# Editing a minibinder against a TIGR03067 domain protein

The target was a TIGR03067 domain-containing protein from an Acidobacteriota bacterium.

Target sequence: MKRVLLAAVMSVMCGVLSGSAQEDVTGSWAMEITNPLGLTNKVALVLEQDGETVTGMAGDTPLEGSVDGGDIVMAYDVPETQVGPMTLTFEGTVDGSSMEGAVTFGHFASGTWTAAKEE

Starting binder: SPLEEYLKKAAKDPKLRKELQKQMPEYIKRYRELEKAVKEGKGDEEELEELREIVGLNLVFFMFLKNQQDNQ

Predicted starting complex, target first:
Amino acid sequence: MKRVLLAAVMSVMCGVLSGSAQEDVTGSWAMEITNPLGLTNKVALVLEQDGETVTGMAGDTPLEGSVDGGDIVMAYDVPETQVGPMTLTFEGTVDGSSMEGAVTFGHFASGTWTAAKEE
Amino acid sequence: SPLEEYLKKAAKDPKLRKELQKQMPEYIKRYRELEKAVKEGKGDEEELEELREIVGLNLVFFMFLKNQQDNQ
């Protein structure tokens, strides 16, 4: 009776806590960015997550963002382009060791991105 | 689109790329002038959108093409 009740309570509590809406993106990722012309770039992504806050590096460039449930937003600045400094903004979804979504190149263009977690 | 097809050809043609690179400063200048005019209520918003697309596609073309060369 008491052991069955304690096991049920522990299962419910663990299930509720395990079922949180928060994904964990901490780690190293291989990101691939595709522009509207179908050309791709590969970017090494190193992320650290603290709560909903994401920080890290895209290649040698610092980036920051957030995760809310399975939704991620990240951005980093390209300091010198032909139009001056430009922000790349990444919006997408996290599904375990995969991410995908849309990217904007300042206000000039849009594309897509994917990322795969590295071991 | 005709611009996208033109840029795909330029990816394979160094002479065409060099011509496009020479033209970029003028496109950017015209874009910035038109953007200012539109903000002041004088310019053509449709023309601004067209020029933004031209600048944007050329911009991402050269950004990504450089990385493709560096990865070879």

Every structure and every effect on binding described here was computed, not measured.

## Y31R, V60L and F61Q

In the binder's helix 2, Y31 hydrogen-bonded to target H107 and lay against F108. In helix 3, V60 touched target N35, P36 and F105, and F61 rested on L37. With Y31R, V60L and F61Q, the design scored far below its parent, the starting binder. R31 lost the bond to H107, while L60 gave up P36 and a backbone hydrogen bond to N35. Q61 still reached L37, but a polar amide probably covered that leucine poorly.

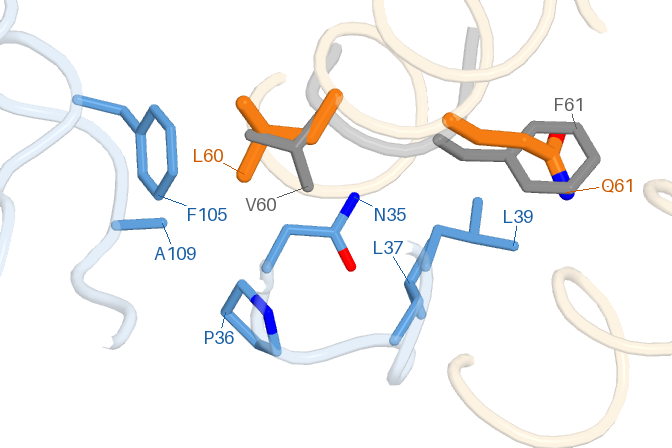
V60L and F61Q near target N35, P36, L37 and F105, with old side chains gray, new ones orange and target residues blue. The close-ups each come from a single predicted structure, whose polar contacts are dashed; only those that persist from model to model count as bonds in the text.

## Q21R, G56N and F64Y

Q21R changed a helix 2 residue that grazed target Q82, and G56N a helix 3 glycine just reaching F108 and A109. F64Y altered a helix 3 ring nestled among target I33, T34, N35, L39, T40, N41 and F105. Computed binding went down. N56 bonded to the target's F108 backbone, but binder Y31 lost H107 and F108. Y64 kept only the L39 to N41 stretch, perhaps because its hydroxyl did not fit deeper in.

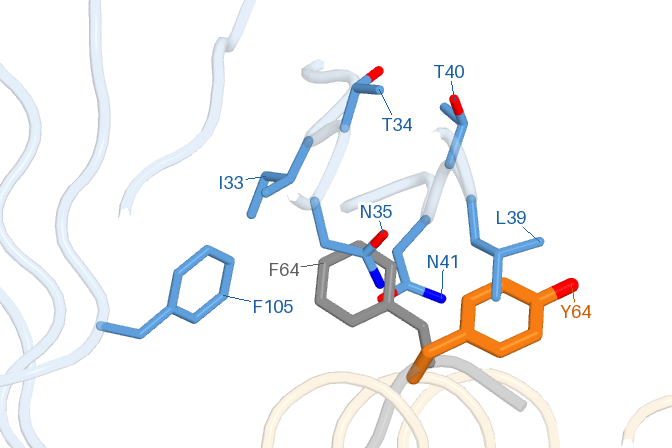
F64Y beside target I33, N35, L39, N41 and F105.

## Q21R, P25K and F64M

Q21R and the exchange of the well-packed F64, now as F64M, came with P25K, at a helix 2 position with no lasting target contact. This was a poorer predicted binder than the parent. R21 and K25 added nothing at the interface, and M64 touched only target L39 and N41, suggesting that a flexible chain filled the site less well than a ring.

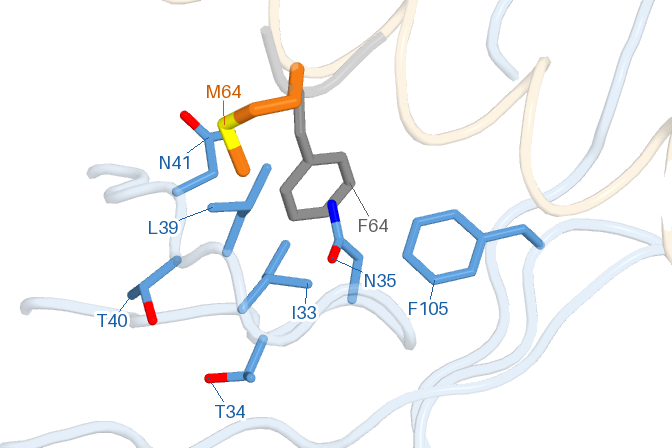
F64M with target N35, L39, N41 and F105.

## R52K, V60E and F64E

R52K replaced a helix 3 arginine lying on target H107 and F108, while V60E and F64E replaced the hydrophobic pair contacting N35 and F105. The design ranked far lower, and no reliable bound arrangement emerged. Burying carboxylates against a largely nonpolar surface was the likely problem.

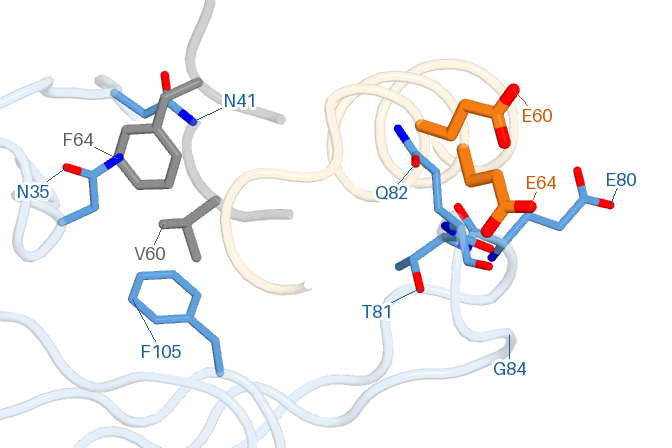
F64E and V60E, laid onto the parent's pose, with target N35, N41, Q82 and F105.

## E4I, F64H and N67Q

E4I changed a helix 1 residue touching target L37. F64H again replaced the broadly packed phenylalanine, and N67Q lengthened a helix 3 amide bonded to target N41. The design scored above the parent and took its place. I4 stayed on L37, H64 packed on L39 and hydrogen-bonded to N41, and Q67 held N41 while reaching the K42 backbone. A compact polar ring and a longer amide may have suited this polar stretch of strand, although no edit was tested alone.

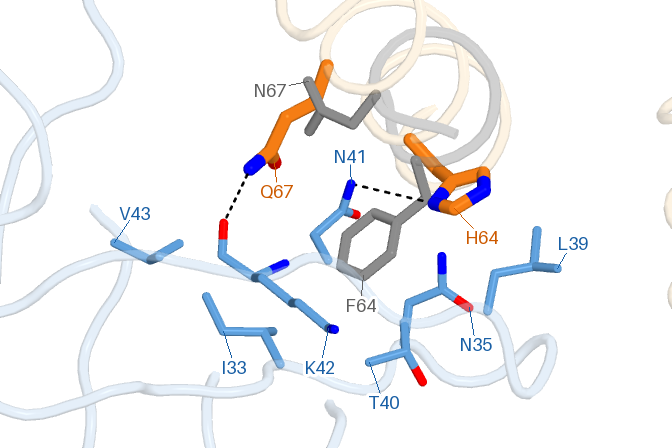
F64H and N67Q alongside target L39, N41 and K42.

## Y31S, R52L and F62M

Y31S removed the ring that met target H107 and F108, R52L changed another partner of F108, and F62M replaced a helix 3 ring resting on Q82. Together they were predicted to be very harmful. L52 kept F108, but S31 had no stable contact and M62 hardly reached Q82. Binder Q21 and N58 gained hydrogen bonds to Q82, which apparently could not make up for the lost packing.

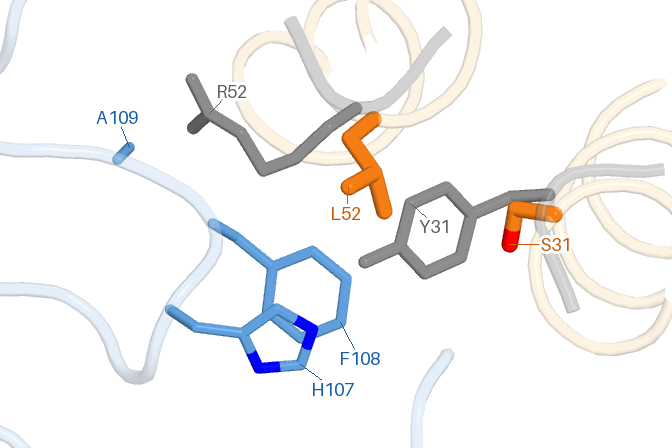
R52L and Y31S near target H107, F108 and A109.

## F62I and H64W

F62I changed the ring on target Q82, and H64W enlarged the histidine bonded to N41. The design ranked lower than the parent. I62 remained on Q82, but W64 traded N41 for the T40 backbone, and binder Q67 lost its bond to K42. The indole may have been too bulky to preserve the histidine's arrangement.

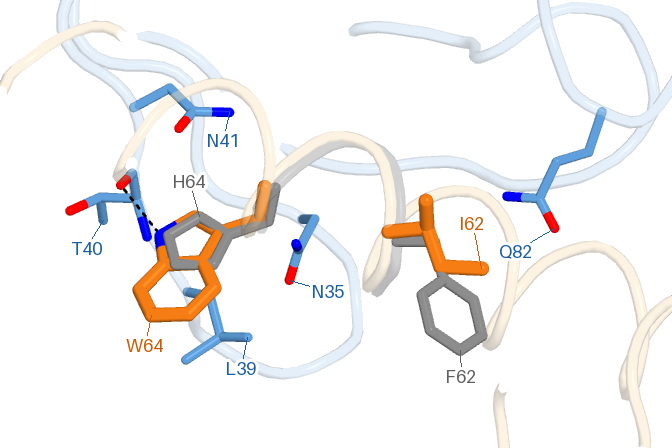
H64W and F62I with target L39, T40, N41 and Q82.

## L7I and L59Y

L7I altered a helix 1 leucine on target L37, and L59Y a helix 3 leucine set among V83, M86 and F108. Computed binding fell sharply. I7 only brushed L37, while Y59 met T81 and M86 but left V83 and F108, and binder M63 lost M86. Tyrosine was probably too large for this hydrophobic recess.

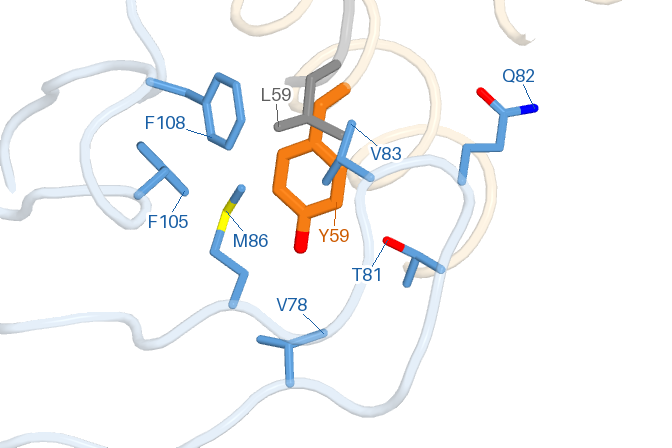
L59Y among target T81, V83, M86 and F108.

## L7E and L59Y

The same leucines, on target L37 and in the V83, M86 and F108 recess, were changed by L7E and L59Y. The result was a much poorer predicted binder. The whole binder shifted, Y59 turned to hydrogen-bond with target Q82, and E7 scarcely met L37. This again suggested a poor fit for tyrosine, though both designs also lost L7.

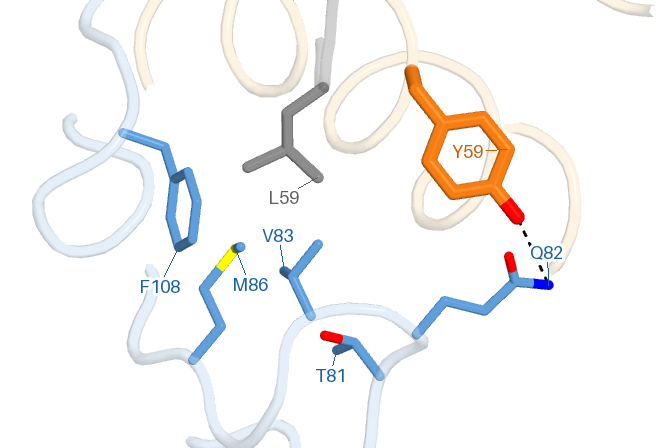
L59Y with target Q82, V83, M86 and F108.

## E35I and F61H

E35I replaced a helix 2 glutamate at the fringe of target H107, and F61H changed the ring on L37. The design scored well below the parent. I35 made no lasting contact, and H61 stayed on L37 while binder I4 came away from it. A polar ring was plausibly a poor partner for leucine, although these small contact changes hardly explained so large a drop.

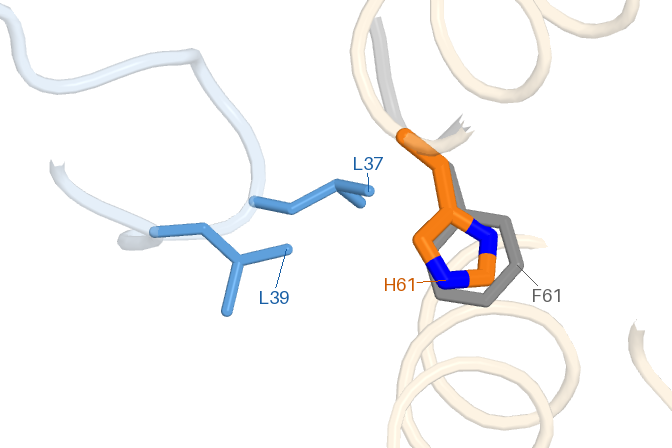
F61H next to target L37 and L39.

## E45P, E53K and F61M

E45P and E53K changed helix 3 glutamates with no regular target contact, and F61M replaced the phenylalanine on target L37. Computed binding went up, and this design became the parent. M61 kept L37, and binder V60 regained a backbone bond to N35 that the previous parent lacked, though Q67 lost K42. Methionine may have moulded well around the leucine, but P45 and K53, still off the interface, could have helped through helix shape or charge.

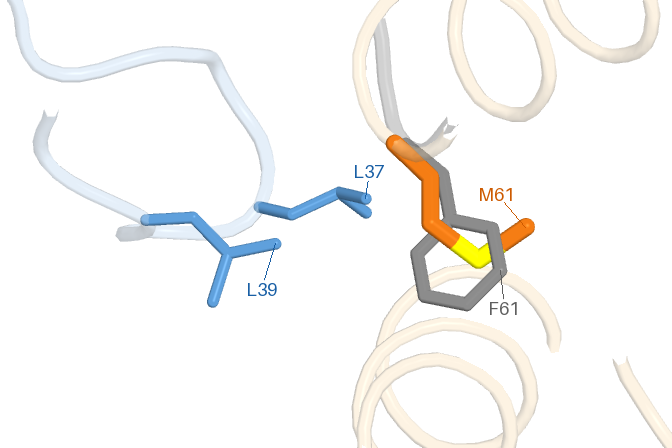
F61M next to target L37 and L39.

## I28L and L57I

I28L changed a helix 2 residue on target Q82 and V83, and L57I a helix 3 residue on P36 and L37. The pair was predicted to be harmful. L28 lost Q82. I57 kept its partners, but binder I4 and L7 left L37 and V60 lost its bond to N35. Since the swaps only moved a branch point, side-chain shape appeared to matter.

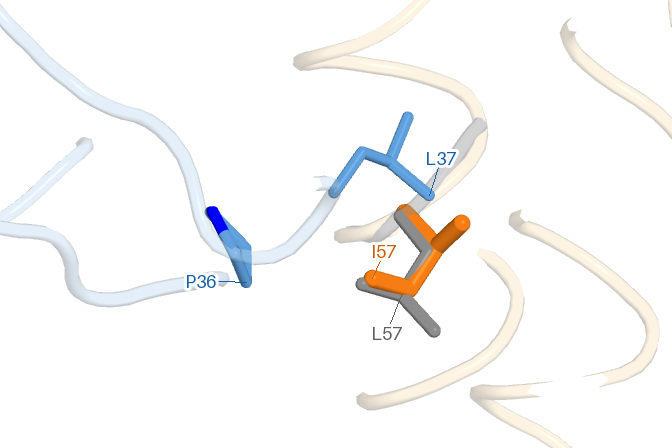
L57I against target P36 and L37.

## Y31M, M61Q and F62L

Y31M, M61Q and F62L replaced residues resting on target F108, L37 and Q82, respectively. This design ranked lower. M31 and L62 kept their partners, and binder Q21 and N58 bonded to Q82. However, Q61 barely reached L37, binder R52 lost F108, and L59 lost M86. Thinner hydrophobic packing on both sides of the site was the likely cost.

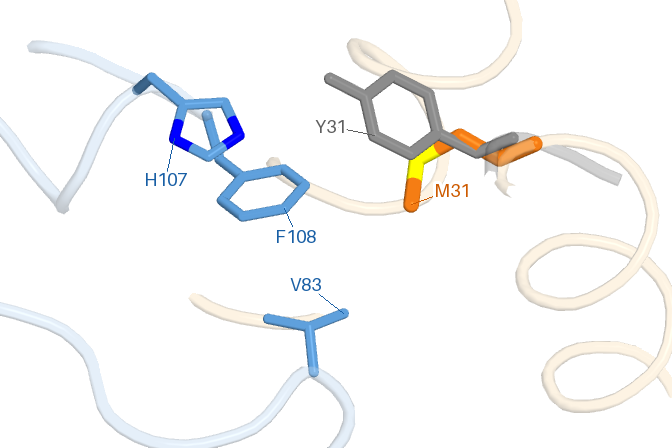
Y31M near target V83, H107 and F108.

## Q21S and V55Y

Q21S shortened the residue grazing target Q82, and V55Y enlarged a helix 3 valine on F108. Computed binding dropped steeply. S21 remained marginal, and Y55 had no steady contact, presumably because the ring could not fit where valine had sat.

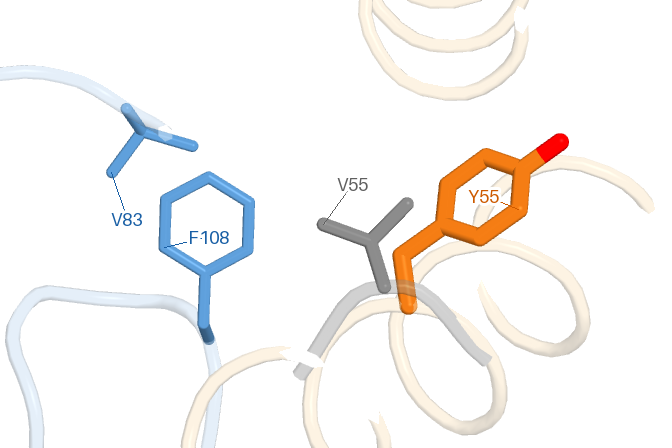
V55Y near target V83 and F108.

## A11G and M61K

A11G trimmed a helix 1 alanine just touching target L39, and M61K put a charge in place of the methionine on L37. The design was a far poorer predicted binder. Neither new residue held on to the target, and binder I4 and L7 also lost L37. Lysine probably broke up the hydrophobic cluster, and glycine may have loosened helix 1.

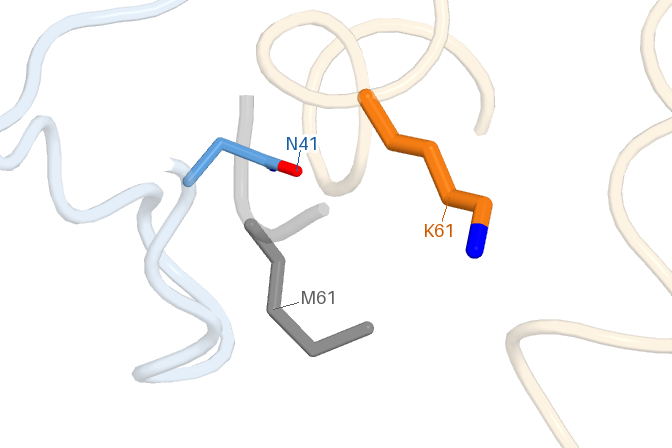
M61K, with the parent laid onto the new pose and target N41 drawn.

## L7E, A11I and V60P

L7E changed the leucine on target L37, A11I the alanine near L39, and V60P the valine that touched N35, P36, L37 and F105. The design scored far below the parent, with no dependable pose. Proline likely distorted helix 3 at the heart of the interface, while glutamate removed nonpolar cover from L37.

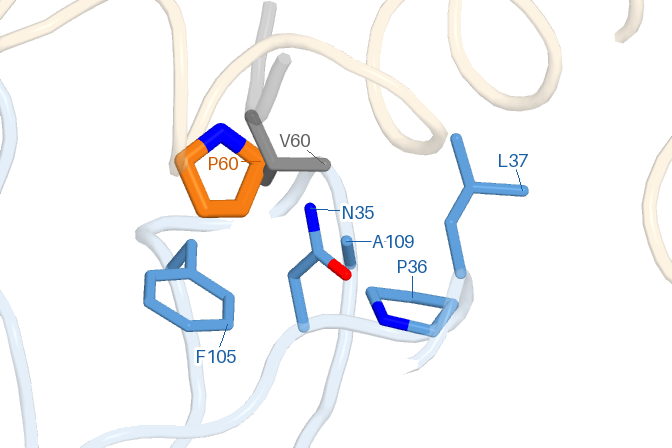
V60P with target N35, P36, L37 and F105.

## E35D and F62L

E35D shortened a helix 2 residue by now clear of the target, and F62L replaced the ring on target Q82. The design ranked higher, and both edits were kept. D35 stayed off the interface and L62 stayed on Q82. That glutamine lost binder M24 but gained packing from L59 and hydrogen bonds from Q21 and N58, perhaps because leucine left more room. The same contacts had accompanied F62L beside Y31M and M61Q, so any benefit seemed to depend on the rest of the interface.

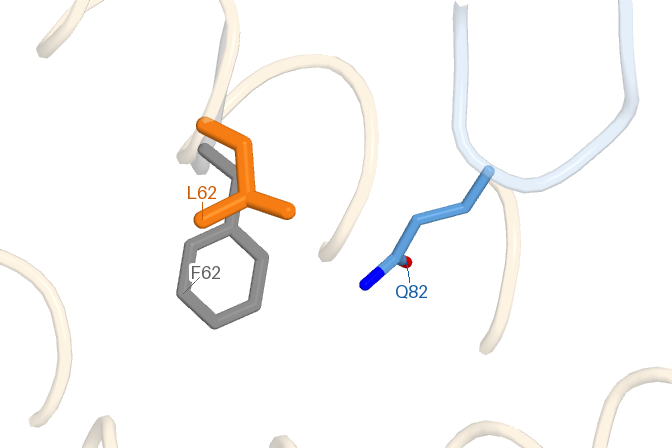
F62L beside target Q82.

## What the target wants from a binder

That last design was the best overall and a far better predicted binder than the start. It carried E4I, E35D, E45P, E53K, F61M, F62L, F64H and N67Q.

Final binder: SPLIEYLKKAAKDPKLRKELQKQMPEYIKRYRELDKAVKEGKGDPEELEELRKIVGLNLVMLMHLKQQQDNQ

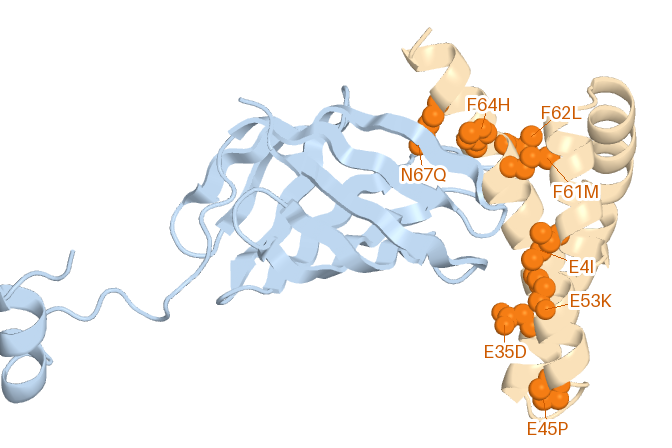
The final complex, with the target pale blue, the binder pale orange and side chains that differ from the start as orange spheres.

The predictions favored an interface built on helix 3, with closely fitting hydrophobic side chains over two target patches. Around target P36 and L37, these were binder L7, L57, V60 and M61, with V60 also making a backbone hydrogen bond to N35. Around target V83 and F108, they were binder I28, V55 and L59, joined by R52 and by Y31, whose hydroxyl could bond to H107.

Polar partners were favored at the edges: binder H64 and Q67 at target N41, and Q21 and N58 at target Q82, with L62 packed alongside.

The predictions argued against charge at binder positions 7, 60 and 64, proline or leucine at 60, polar residues at 61, tyrosine at 55 or 59, larger rings at 64, and replacing Y31. Because edits always came in groups, each of these preferences remained an inference.